Biochemist: The target is a ferritin-like diiron domain-containing protein from Gammaproteobacteria.

Target sequence: MNTTFKTLENLLHNAIDIHHRAGLLYRSLATSTTDERCHMLLDEMAGKEDQMATLIKEFAERAQPRILNTYLQYTLEENPEDVIAAAAPEGAVTITEIGELGQKLHSYQIGLMEGALREVASGEACELLQDILQLEKAEGRAFTRRADSVYGM

Starting minibinder: SMTKSEILYKIFLALLKELEKYKGKSEEELKKEAIEFLENIRKEYDLDDSQVEQLVILAMSTARRMARQNR

Structural biologist: Every structure and binding outcome here comes from computation rather than experiment.

Biochemist: What does Y9T+S50F+L58H do to the binder?

Structural biologist: It ranks worse than the start. In the first helix, T9 loses tyrosine's contact with target E58. In the third, F50 trades a hydrogen bond to target K48 for broader packing, and H58 adds a hydrogen bond to target R62. Binder Q51 and Q54 each lose a hydrogen bond, but no single mutation can be blamed.

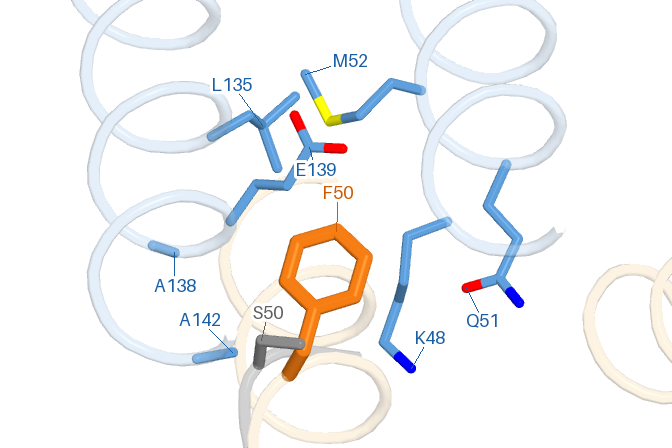
S50F near target K48, M52, A138 and E139, with the old side chain gray, the new one orange and target residues blue. Dashes in these pictures mark polar contacts in a single prediction; the discussion ignores those that don't recur across predictions.

Biochemist: And Q54P+L58K?

Structural biologist: Predicted affinity decreases sharply, and no reliable complex emerges. Binder Q54 lay against target L55 and L135, hydrogen-bonding to E139 and the L135 backbone. Proline may distort the third helix, while lysine puts a charge beside the target's hydrophobic F59.

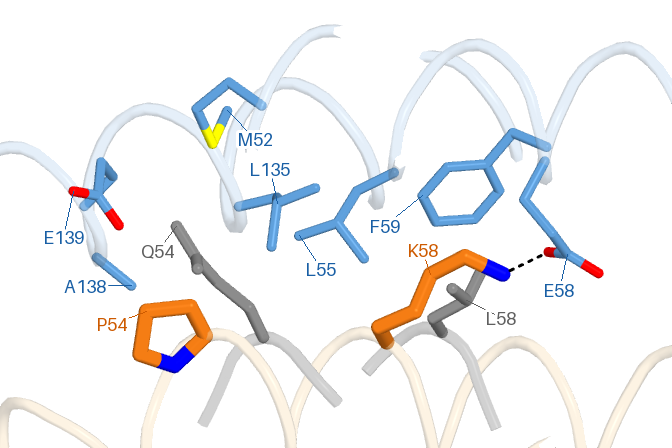
Q54P+L58K with target L55, E58, F59, L135 and E139.

Biochemist: What about K4M, in the first helix?

Structural biologist: That is a predicted gain, and it becomes the working design. Lysine only grazed target Q51, whereas methionine settles against it, probably because an uncharged, flexible chain suits that spot.

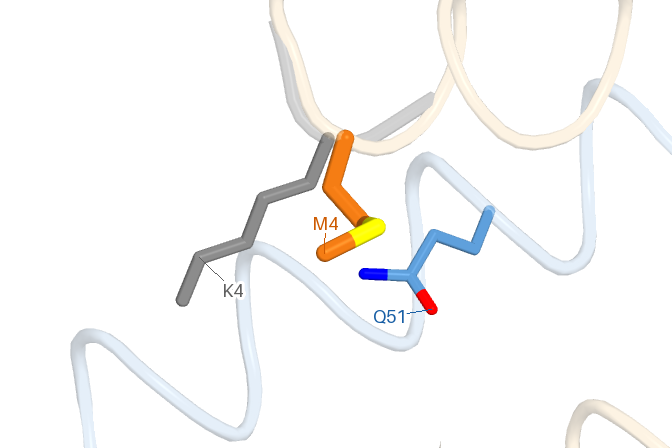
K4M beside target Q51.

Biochemist: How does Q54H+R68E compare with that?

Structural biologist: It ranks far worse. Binder H54 retains glutamine's packing and backbone hydrogen bond, and also touches target E139. The likelier problem is near the binder's C-terminus, where R68 formed salt bridges with target E124 and E127, and glutamate now faces their negative charges.

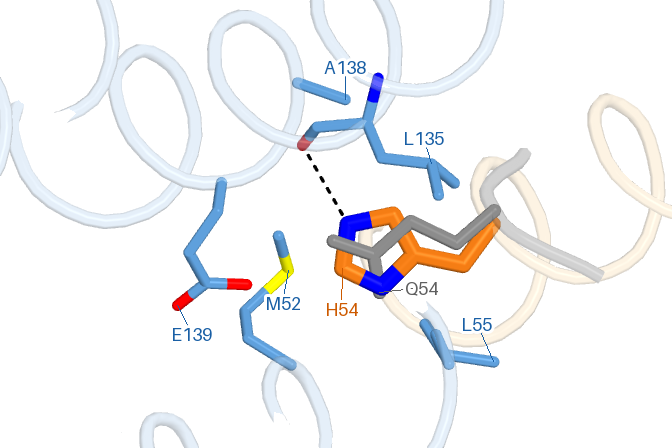
Q54H among target L55, L135 and E139.

Biochemist: What happens with S50E+L55M?

Structural biologist: The pair is predicted to impair binding. Binder S50 had only glancing contacts in the working design, while E50 reaches target A138 and A142 and forms a salt bridge with R145. Binder E53 loses its contact with A138, and neither side chain at binder position 55 consistently meets the target. These contacts leave the decline largely unexplained.

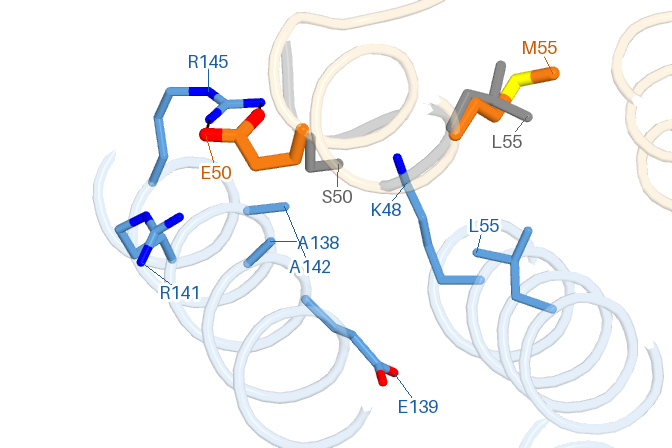
S50E+L55M with target A138, A142 and R145.

Biochemist: And Y9H+E53M+R68Y?

Structural biologist: A large predicted loss, with no dependable binding arrangement. Binder Y9 touched target E58, E53 paired with target R141, and R68 with target E124 and E127. Removing salt bridges at both ends of the third helix could be responsible.

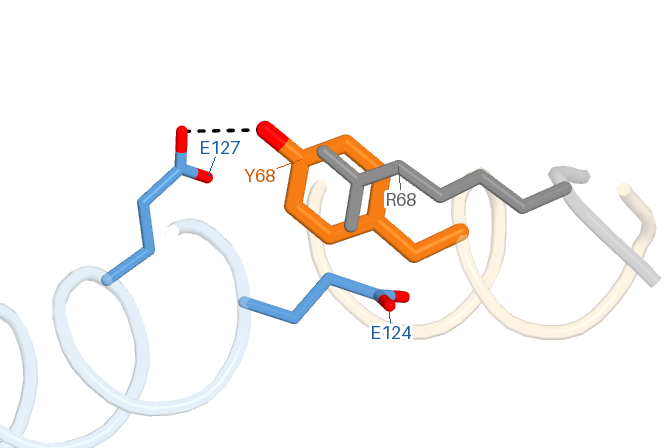
R68Y beside target E124 and E127.

Biochemist: What does R68E do alone?

Structural biologist: It is much less likely to bind, by the model. Attraction to target E124 and E127 presumably turns into repulsion, and binder Q51 and Q54 lose hydrogen bonds too. This mutation could account for the Q54H+R68E result.

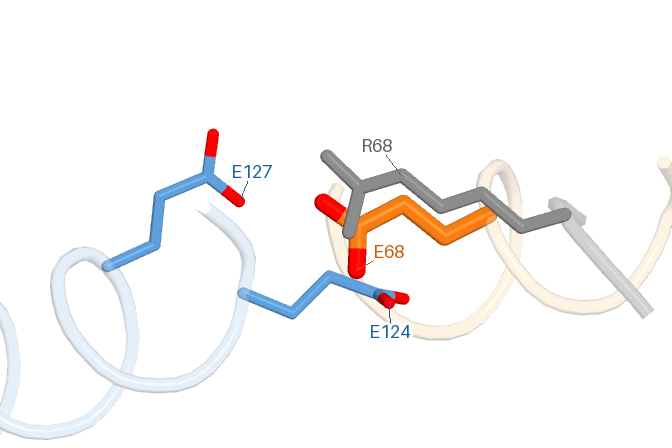
R68E facing target E124 and E127.

Biochemist: How about A14K, in the first helix?

Structural biologist: Predicted affinity is essentially unchanged, so the working design still carries only K4M. Neither alanine nor lysine engages the target consistently, and contacts gained and lost elsewhere seem to balance.

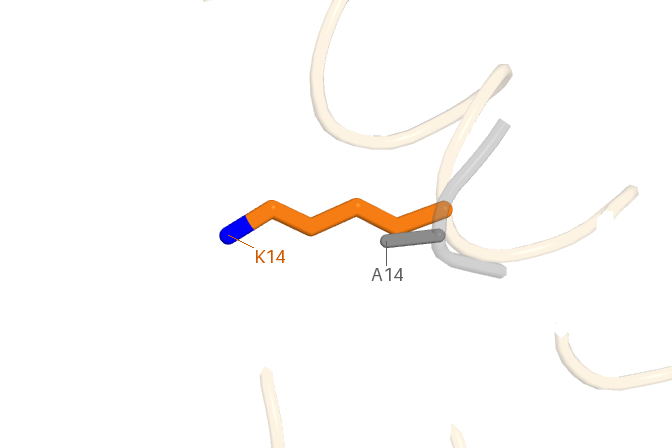
A14K, with no target residue close enough to be drawn.

Biochemist: And T62L, in the third helix?

Structural biologist: It ranks worse. Threonine and leucine both merely brush target R62, so the larger hydrophobic group finds no new partner. Binder L58 also loses contact with target E58, which may contribute.

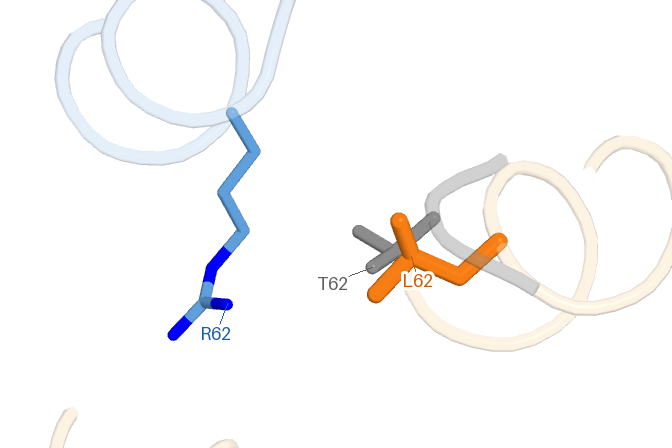
T62L near target R62.

Biochemist: What comes of E53D?

Structural biologist: Predicted affinity decreases. Aspartate keeps the salt bridge with target R141 but, being one carbon shorter, no longer rests against A138. Reach appears to matter here as well as charge.

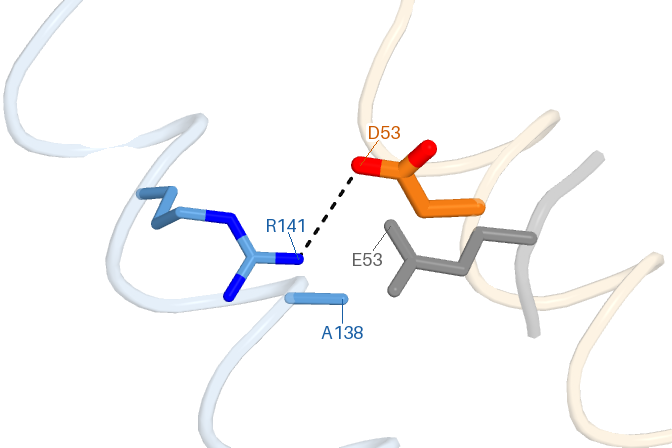
E53D with target A138 and R141.

Biochemist: What about Q54V?

Structural biologist: It ranks far worse, and the binder shifts on the target. Short, branched valine cannot hydrogen-bond through its side chain to the target's L135 backbone, and glutamine's packing with L55 and L135 mostly disappears. The salt bridge from binder D48 to target K48 also goes.

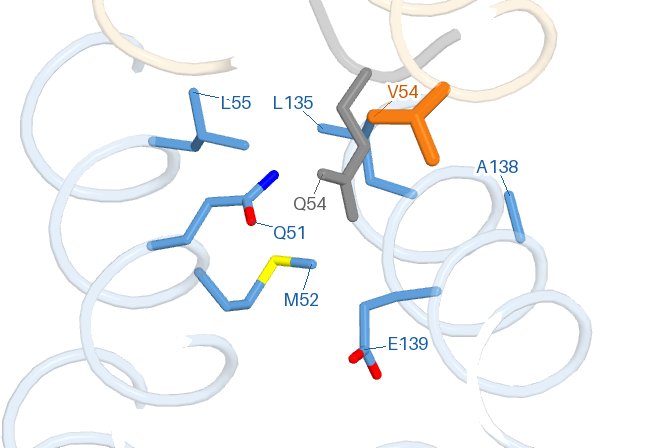
Q54V among target Q51, L55, L135, A138 and E139.

Biochemist: And Q54S?

Structural biologist: Another large predicted loss. Serine is polar, yet it misses the backbone hydrogen bond and hardly reaches target L55 and L135. Together with valine, this suggests the site needs a longer side chain that can both pack and donate a hydrogen bond.

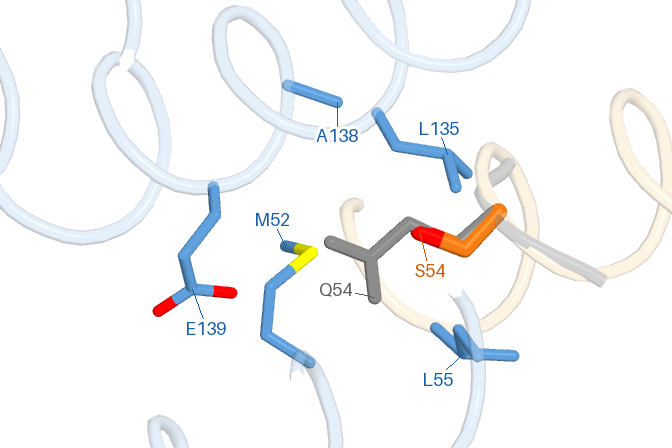
Q54S near target L55 and L135.

Biochemist: How does Y9K+T62L+R68E fare?

Structural biologist: It is predicted to improve binding, and all three mutations join K4M in the working design. Binder K9 keeps tyrosine's contact with target E58 and adds a salt bridge. Binder L62 now reaches target F59, as does F12, although E68 still faces the two target glutamates. T62L and R68E each ranked worse alone, so their cost is either outweighed or dependent on context.

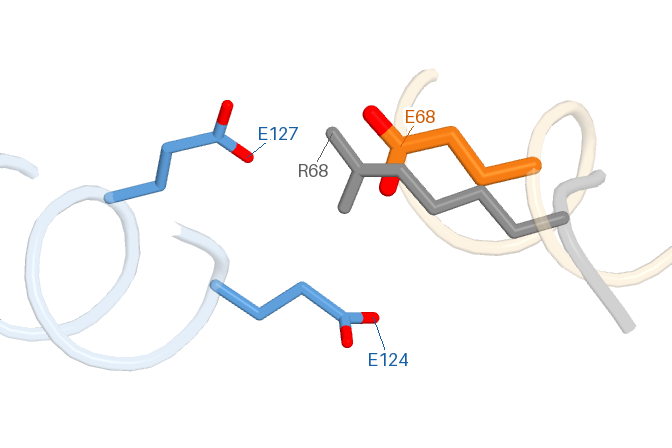
R68E next to target E124 and E127.

Biochemist: What if that design gets K9Y?

Structural biologist: Predicted affinity decreases steeply, leaving no trustworthy model of the complex. Restoring tyrosine removes the positive charge that paired with target E58. This isolates K9 as important alongside binder L62 and E68, probably through that salt bridge.

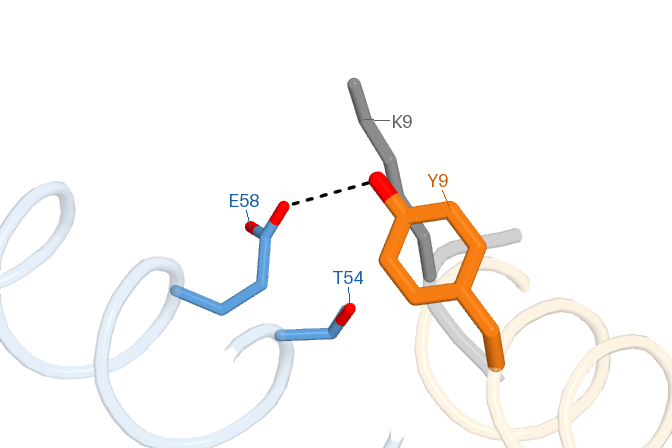
K9Y beside target T54 and E58.

Biochemist: And Q54H+L58V?

Structural biologist: This ranks better, and both mutations enter the working design. Binder H54 preserves the contacts with target L55 and L135, including the backbone hydrogen bond, and adds packing against E139. Binder V58 touches only target F59, where leucine also reached L55 and L135. Valine may leave room for the ring one helical turn away, but neither mutation is isolated.

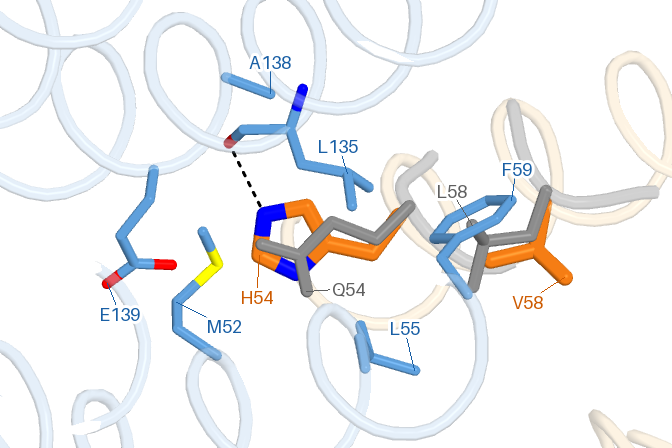
Q54H+L58V among target L55, F59, L135 and E139.

Biochemist: What does E53Y+R64A do?

Structural biologist: It is far less likely to bind, by the model, which finds no convincing placement. Binder E53 paired with target R141, and R64 with target D131. Neither replacement is charged, so losing both salt bridges is a plausible cause.

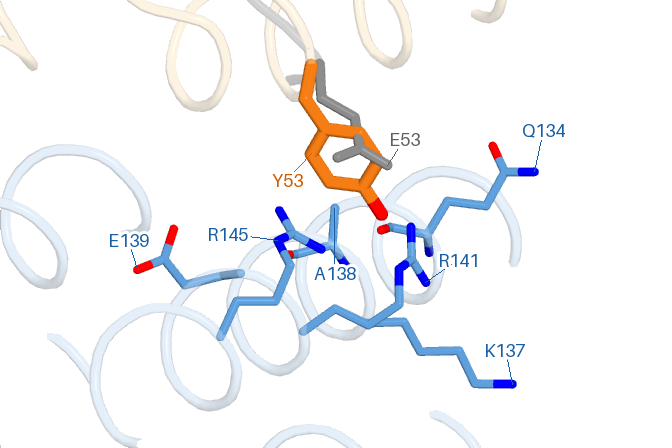
E53Y laid onto the earlier design's pose, near target A138, R141 and R145.

Biochemist: Which design is best overall?

Structural biologist: The one carrying K4M+Y9K+Q54H+L58V+T62L+R68E, which ranks far better than the start and has a confidently predicted interface.

Its sequence is: SMTMSEILKKIFLALLKELEKYKGKSEEELKKEAIEFLENIRKEYDLDDSQVEHLVIVAMSLARRMAEQNR

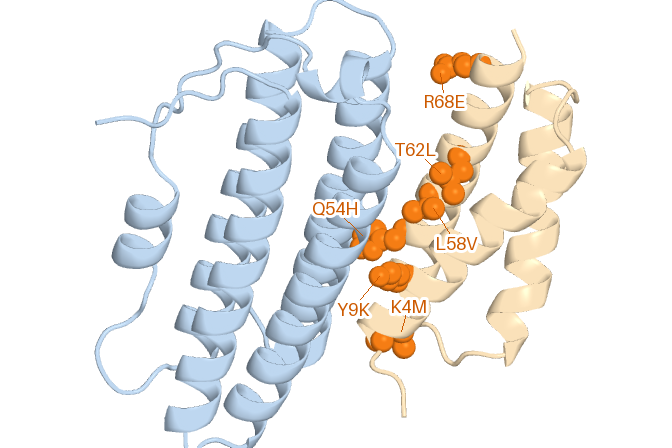
The final complex, with the target pale blue, the binder pale orange and side chains that differ from the start as orange spheres.

Biochemist: What does this target want from a binder?

Structural biologist: The predictions favor central packing flanked by complementary charges. Binder position 54 wants histidine or glutamine, long enough to meet target L55 and L135 and hydrogen-bond to the L135 backbone. Around it, the binder's hydrophobic L8, F12, I57 and V58 cover target L55, F59 and L135, while M4 rests against target Q51.

For charge, they favor binder K9 opposite target E58, and glutamate over aspartate at 53, opposite target R141. The best design also keeps binder D48 paired with target K48, and binder R64 with target D131, though neither is changed alone.

They disfavor short side chains at binder position 54, probably proline there too, and removing several salt bridges together. Binder E68 is no feature to copy by itself: it faces an acidic patch and ranks well only alongside K9 and L62.